# Editing a nanobody against a Flavobacterium PqqD family protein

The target is a PqqD family protein from Flavobacterium.

Target sequence: MKFKITVPAGYQVKNYGNDNLDINVILENKEIFFATLFTTNNIKMLLERDESAFFWAHTMVILKDLKKETIKKFVQEAIDSESLEAIFYKIGNLGQTKGYPSKFEKITDFSNKSE

Starting nanobody, numbered sequentially along the chain: EVQLVESGGGLVQPGGSLRLSCAASGRPLSRYSMAWFRQAPGQEREFVAGITSYSNSPLYADSVRGRFTNSRDNSKNTLYLQMNSLRAEDTAVYYCAAGSGFRSPFLRFDENYAYWGQGTLVTVSS

Modelled complex:
């Protein structure tokens, strides 16, 4: 299954070892899936910032780092193991979901951009 | 319950600047996704800027990116919108909104926010 990854417009990862990133996984069949990727250092920083005993986010995934290679490997693994719907939240479909492009071929894949 | 009160609106010339404030009471802002929306007469309310509880990188509408800066001061429980290089098309009532438990793709959709301020008018004219 072909897929592309998108991120919020204008967002750039500033520290691959200490950041979080919202991603969409968009399948060639037009399905749109969402997750937020965190590093462990970023979760620690957020707990300290908020002086909180707990942290949560919807559809949360922890990665070693937020390099594009790591993100792509994770998404490919989720697809290959048929785990996408268990890990990600399905937002909807291209052409039917406000705020998303209508056509798969017009989407620029974040995971293939030069860093 | 969260109560939101906007301030800082006014009349400004094109190219000028304003800073809007959204003071929250009842609960800490750090636990909410927050956004600014605006509505000009005869137009639908439009998303301006938003930020989730866990991010320091706000999402901006294309029309304001590079000119507006959305920021949060948790110690004052206040959300700010610094508006620079203002244009006539920025004239609108600006609303602060807060919601919990939704994801960043939904920051731009006004139906996802449970709490709204009364709005503050920004007029940009020569």
């Amino acid at each position: 299954m072909k897929f592309k990854i998108t991120v919020p417009a204008g967002y750039q990862v500033k520290n691959y070892g200490n950041d979080n990133l919202d991603i969409n996984v968009i399948l060639e069949n037009k399905e749109i899936f969402f997750a937020t990727l965190f590093t462990t250092n970023n979760i620690k920083m957020l707990l300290e910032r908020d002086e909180s005993a707990f942290f949560w986010a919807h559809t949360m995934v922890i990665l070693k780092d937020l390099k594009k290679e790591t993100i792509k490997k994770f998404v490919q693994e989720a697809i290959d193991s048929e785990s996408l719907e268990a890990i990600f939240y399905k937002i909807g479909n291209l052409g039917q979901t406000k705020g998303y492009p209508s056509k798969f071929e017009k989407i620029t894949d974040f995971s293939n951009k030069s860093e | 319950e969260v109560q939101l009160v906007e301030s800082g609106g006014g009349l400004v010339q094109p190219g000028g600047s304003l800073r809007l404030s959204c003071a929250a009471s009842g609960r800490p802002l750090s636990r909410y996704s927050m956004a600014w929306f605006r509505q000009a007469p005869g137009q639908e309310r439009e998303f301006v800027a938003g930020i989730t509880s866990y991010s320091n990188s706000p999402l901006y509408a294309d029309s304001v990116r590079g000119r507006f800066t959305n920021s949060r001061d948790n110690s004052k429980n206040t959300l700010y919108l610094q508006m620079n290089s203002l244009r006539a098309e920025d004239t609108a009532v600006y609303y602060c909104a807060a919601g919990s438990g939704f994801r960043s793709p939904f920051l731009r959709f006004d139906e996802n926010y449970a709490y709204w301020g009364q709005g503050t008018l920004v007029t940009v004219s020569s």

Every structure and outcome here is a computed prediction, and none rests on a binding measurement.

## S30E

Problem: What happens when S30, in the binder's CDR1, becomes glutamate?

Solution: S30E is predicted to diminish binding. The serine only grazes target R49 and D50, and the variant cannot be placed reliably on the target, so its contacts are unknown. A negative charge near D50 may be unwelcome. The starting design remains the current lead.

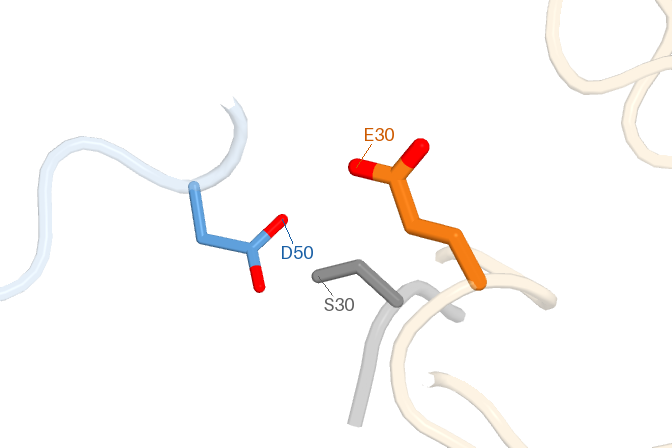
S30E beside target D50, with the old side chain in gray, the new one in orange and target residues in blue. Dashes in these pictures mark polar contacts in a single prediction; only those that persist from model to model count as bonds in the text.

## Y54N + P105Y + F109Y

Problem: How does the binder fare with Y54N in CDR2 and P105Y + F109Y in CDR3?

Solution: The modelled interface deteriorates, and the edits are dropped. In the current lead, binder Y54 rests against target T36, F38, F55 and A57. It also hydrogen-bonds to target D22 and T36 and, through its backbone, to N20. Binder P105 lies against target F34 and I91, while binder F109 just brushes target K98.

The variant has no dependable pose. Asparagine probably cannot fill the space of the tyrosine ring, and replacing proline may loosen CDR3, but these effects cannot be separated.

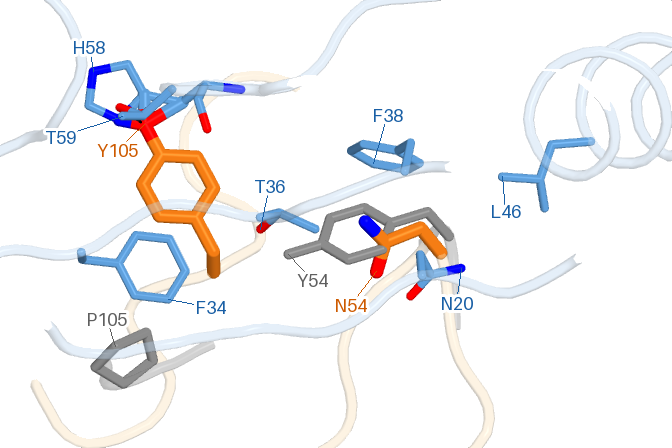
Y54N and P105Y among target residues including N20, F34, T36 and F38.

## S53T + Y54R

Problem: What do threonine and arginine do at these adjacent CDR2 positions?

Solution: S53T + Y54R is computed to be unfavorable. Binder S53 hydrogen-bonds to target R49 through its backbone, which threonine could in principle also do. Arginine is the larger change, bringing a flexible, charged chain to where the binder's Y54 ring meets target F38 and F55. That mismatch is plausible but unconfirmed, because the variant's placement is uncertain. The current lead stands.

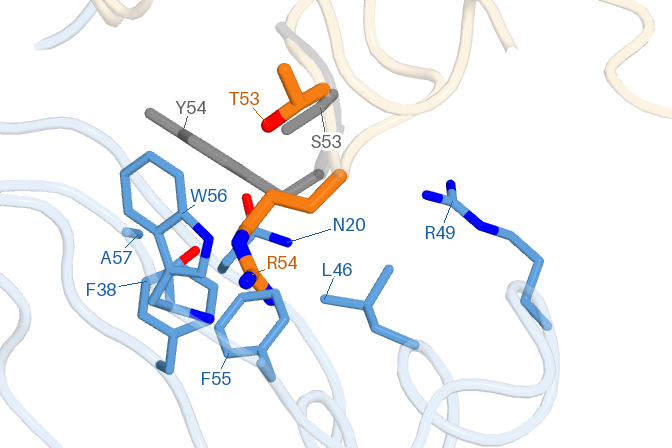
S53T + Y54R laid onto the earlier design's pose, near target N20, F38, R49 and F55.

## R31I + Y54H + F109Y

Problem: What follows from Y54H in CDR2, together with R31I in CDR1 and F109Y in CDR3?

Solution: The combination is predicted to impair binding and is set aside. Binder R31 only skims target S52 and F54, and binder F109 is similarly peripheral, so suspicion falls on Y54H. Histidine keeps a ring but is shorter than tyrosine and may not reach the same partners, target D22 and T36. No trustworthy pose is available to check this.

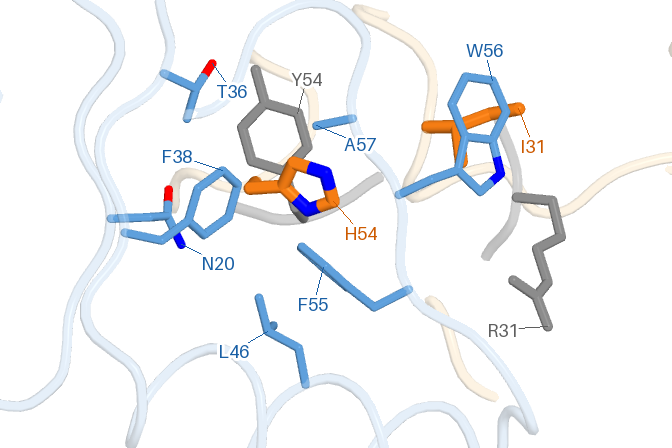
Y54H and R31I with target residues including N20, T36, F38 and F55.

## R103Y

Problem: What is the effect of tyrosine in place of the binder's CDR3 residue R103?

Solution: R103Y leaves predicted binding about the same. The arginine lies along target F34, H58 and Y89 and hydrogen-bonds to H58 and T59. A ring might suit these aromatic neighbors, but the modelling does not settle on a pose and shows no advantage. The current lead keeps R103.

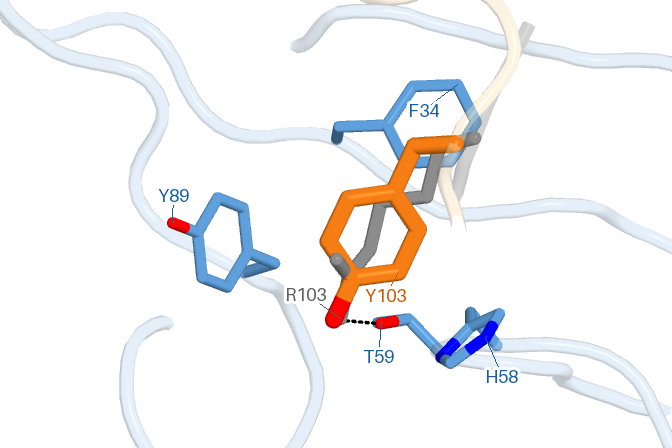
R103Y beside target F34, H58, T59 and Y89.

## R103K

Problem: And what if the same arginine becomes lysine?

Solution: With R103K, predicted binding is essentially unchanged. Lysine keeps the positive charge and a long hydrocarbon stem but gives up the branched tip that arginine can offer to target H58 and T59. Its own contacts are unresolved. The tie suggests that arginine is not uniquely suited here, and the edit is not adopted.

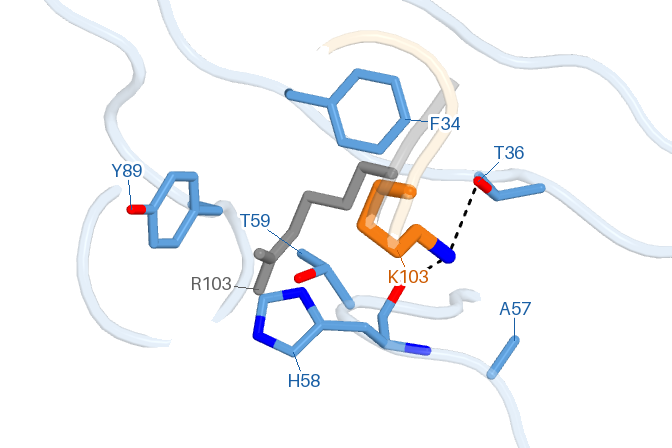
R103K with target residues including F34, H58, T59 and Y89.

## R103M

Problem: How does methionine compare with arginine at binder position 103?

Solution: R103M is predicted to boost binding. Methionine keeps the contacts with target F34, H58 and Y89 while giving up the hydrogen bonds to H58 and T59. Elsewhere, binder Y54 gains a contact with target L46.

The likely reading is that this aromatic patch prefers a flexible, uncharged chain. Lysine is flexible but charged, tyrosine is uncharged but rigid, and neither brings a gain. The R103M variant becomes the current lead.

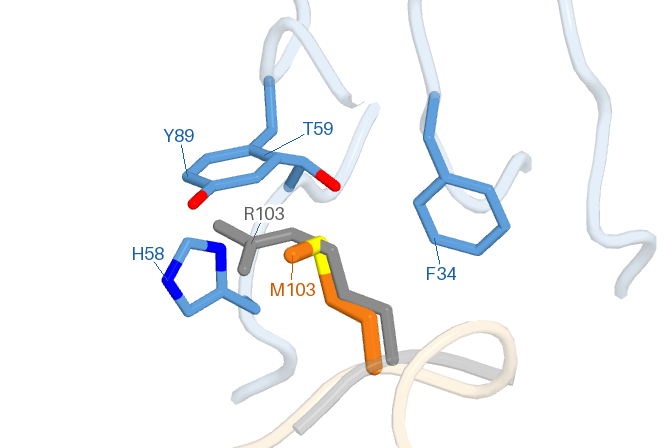
R103M beside target F34, H58, T59 and Y89.

## S30D + F106Y + R108N

Problem: How does the current lead respond to S30D in CDR1 and F106Y + R108N in CDR3?

Solution: The modelled interface deteriorates sharply, and none of the edits is kept. In the current lead, binder S30 hydrogen-bonds to target D50, binder F106 leans on target Y89, and binder R108 has only glancing contact with target K98 and G99.

The variant yields no credible pose. Aspartate would exchange a hydrogen-bond donor for a charge that repels D50, which echoes S30E, although the other edits may share the cost.

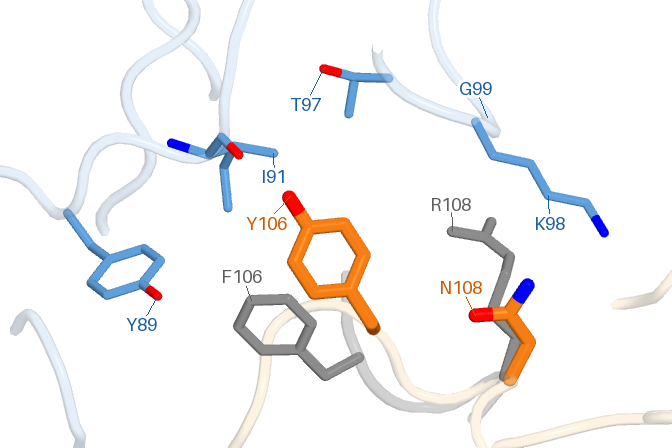
F106Y and R108N laid onto the earlier design's pose, near target Y89, I91, K98 and G99.

## R31I + Y54L

Problem: What comes of aliphatic side chains at binder positions 31 and 54?

Solution: R31I + Y54L is predicted to diminish binding greatly, so the current lead is retained. Binder R31 sits at the margin, near target D50 and F54, whereas binder Y54 nestles among target T36, F38, L46, F55 and A57. Leucine is hydrophobic but has neither the flat ring nor a hydroxyl for T36. With the pose undetermined and R31I also present, this remains an inference.

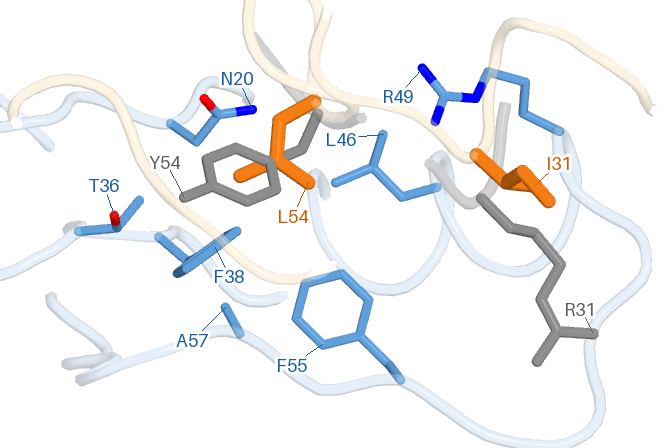
Y54L and R31I with target residues including T36, F38, L46 and F55.

## S55K + R108Y

Problem: What happens with lysine at position 55 in CDR2 and tyrosine at position 108 in CDR3?

Solution: The modelled interface improves with S55K + R108Y. Binder S55 hardly reaches target N20, but K55 lies against target Y11, hydrogen-bonds to the backbone of Q12 and N20, and forms a salt bridge with D19. Lysine seems well matched, with a hydrocarbon stem for the ring and a charged tip for the acid and backbone oxygens.

Binder Y108 makes no lasting contact with the target. Binder Y54 loses target L46 but now touches and hydrogen-bonds to D22, and binder L59 meets target P8. The contacts point toward S55K, though it is not tested alone. Both edits enter the current lead.

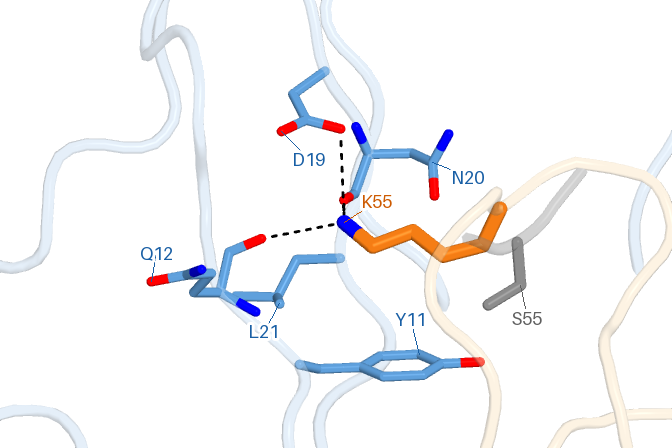
S55K among target Y11, Q12, D19, N20 and L21.

## N112K

Problem: What does a lysine do in place of the binder's CDR3 residue N112?

Solution: N112K is computed to be unfavorable and is not carried forward. Neither side chain holds a contact with the target, so there is no direct explanation. Binder K55 gains a hydrogen bond to target N20, but binder Y54, L59 and F109 lose their close contacts with target D22, Y11 and K98, respectively. An indirect shift in the loops is possible.

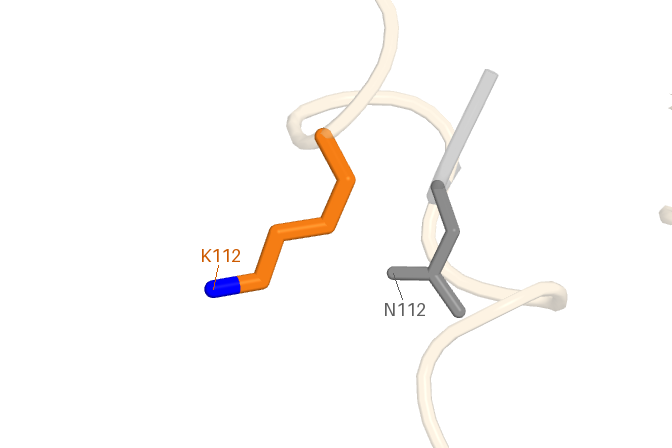
N112K, with no target residue close enough to be drawn.

## R31L + S53A + Y54F

Problem: How does the binder fare when R31L in CDR1 and S53A + Y54F in CDR2 remove polar groups?

Solution: These edits are predicted to impair binding severely, and the current lead is unchanged. Binder R31 hydrogen-bonds to the backbone of target D50 in the current lead, which a leucine side chain cannot do. Phenylalanine keeps the ring of binder Y54 but lacks its hydroxyl for target D22 and T36. Alanine could still make the backbone bond from binder position 53 to target R49. Lost hydrogen bonds are a reasonable guess at the cause, but the variant's position on the target is unclear.

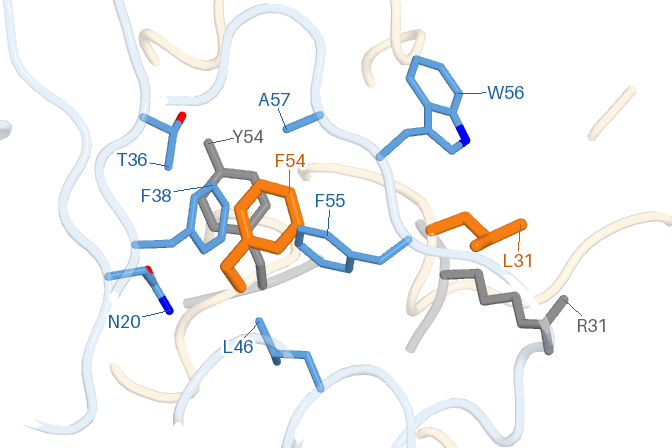
Y54F and R31L with target residues including N20, T36, F38 and F55.

## L29I + S57T + G101N

Problem: What is the result of one edit in each CDR, namely L29I + S57T + G101N?

Solution: This variant is predicted to improve binding. Binder G101 makes only faint contact with target W56 and H58, whereas N101 rests against W56 and hydrogen-bonds to its backbone. A short amide appears to suit a place where a ring and a backbone partner lie side by side.

Binder T57 touches target Y11 as the serine does, and neither residue at binder position 29 engages the target steadily. Binder Y54 loses its contact with target A57. G101N makes the most visible change, but the gain belongs to the set, and all three edits join the current lead.

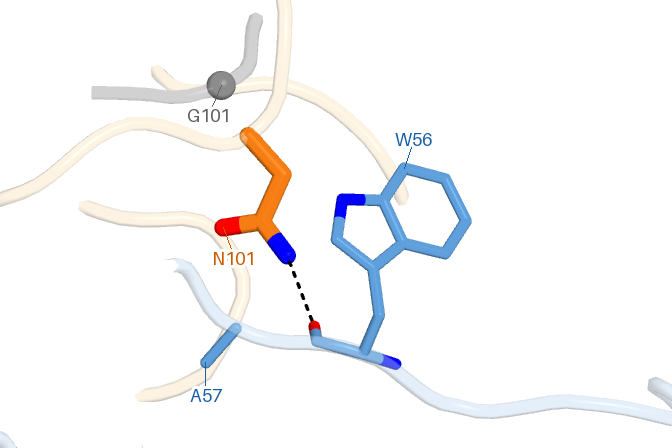
G101N beside target W56 and A57.

## Y54G + T57A + N101F

Problem: What follows from shrinking two CDR2 side chains and placing phenylalanine at position 101 in CDR3?

Solution: Y54G + T57A + N101F is predicted to diminish binding. Binder G54 keeps the backbone hydrogen bond to target N20 but loses all that the tyrosine side chain does at N20, D22, T36 and F38. Binder A57 still touches target Y11, while binder F101 fails to hold the contacts with target W56.

Binder F102 now lies against target N20, T36 and F38, apparently occupying the vacated space. This suggests that the site attracts a ring, but the replacement does not offset the combined losses. The current lead stays.

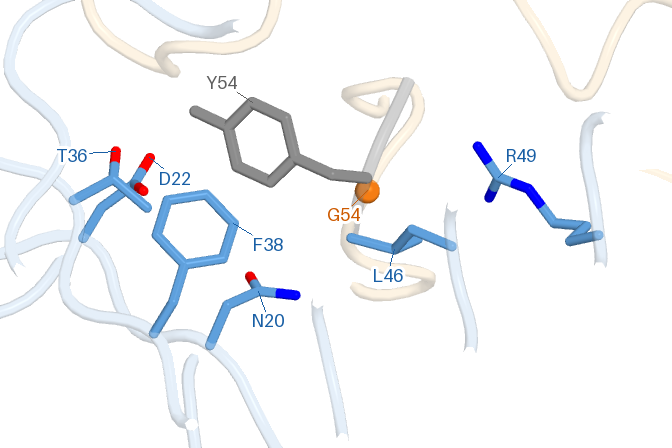
Y54G among target N20, D22, T36, F38, L46 and R49.

## N101R + S104R

Problem: How does the binder respond to arginines at CDR3 positions 101 and 104?

Solution: N101R + S104R is computed to be strongly unfavorable and is discarded. Binder R101 loses the asparagine's hold on target W56. Binder R104 spreads across target P8, Y11, D22 and F34 and hydrogen-bonds to Y11, but the serine's hydrogen bond to D22 disappears.

Binder L59 also loses target P8 and Y11, perhaps because the arginine crowds it out. A larger side chain can make new contacts while costing its neighbors theirs.

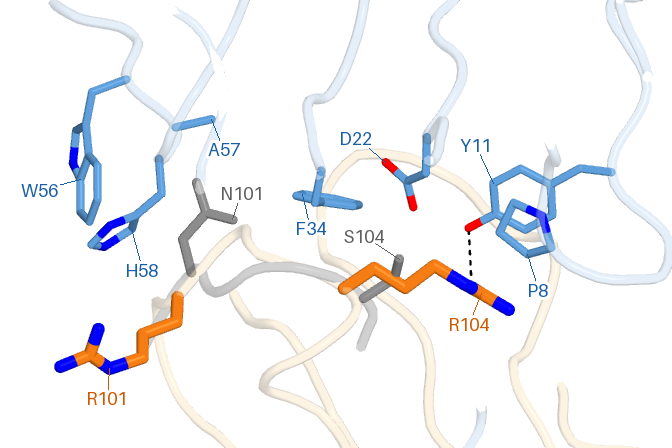
N101R + S104R near target P8, Y11, D22, F34 and W56.

## The final design

The best design overall carries L29I + S55K + S57T + G101N + R103M + R108Y. It is predicted to bind far better than the starting nanobody, and its interface is modelled with confidence.

Final sequence: EVQLVESGGGLVQPGGSLRLSCAASGRPISRYSMAWFRQAPGQEREFVAGITSYKNTPLYADSVRGRFTNSRDNSKNTLYLQMNSLRAEDTAVYYCAAGSNFMSPFLYFDENYAYWGQGTLVTVSS

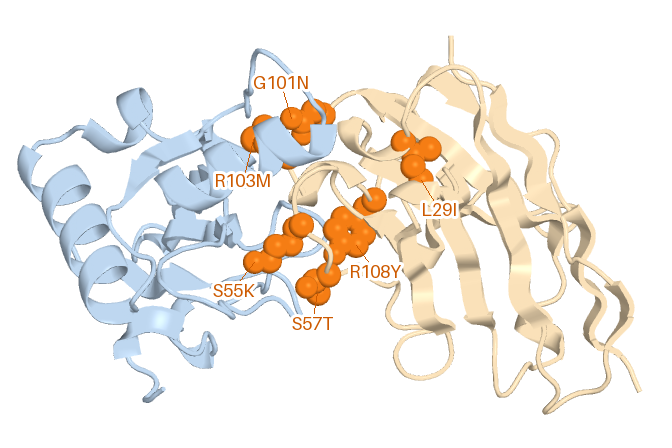
The whole final complex, with the target in pale blue, the binder in pale orange and the side chains that differ from the start as orange spheres.

## What this target wants from a binder

In CDR2, the predictions favor tyrosine at position 54, with a ring for target T36 and F38 and a hydroxyl for D22 and T36. Every variant that replaces it fares worse, though each carries other edits too. They also favor a long, positive side chain at binder position 55, reaching target Y11 and D19. Binder T57 and L59 cover target Y11, and the backbone of binder S53 bonds to target R49.

In CDR3, the best-isolated preference is flexible, uncharged methionine at position 103, against target F34, H58 and Y89. Binder P105 and F106 extend this hydrophobic contact across target F34, I91 and Y89. Small polar residues appear to suit binder positions 101 and 104, which face target W56 and D22. In CDR1, the favored design keeps S30 and R31 as hydrogen-bond partners for target D50.

The predictions argue against acidic residues at binder position 30, against losing the tyrosine at 54, and against lysine at 112. Variants with bulky residues at binder positions 101 or 104 also fare worse, although those edits are seen only in combination.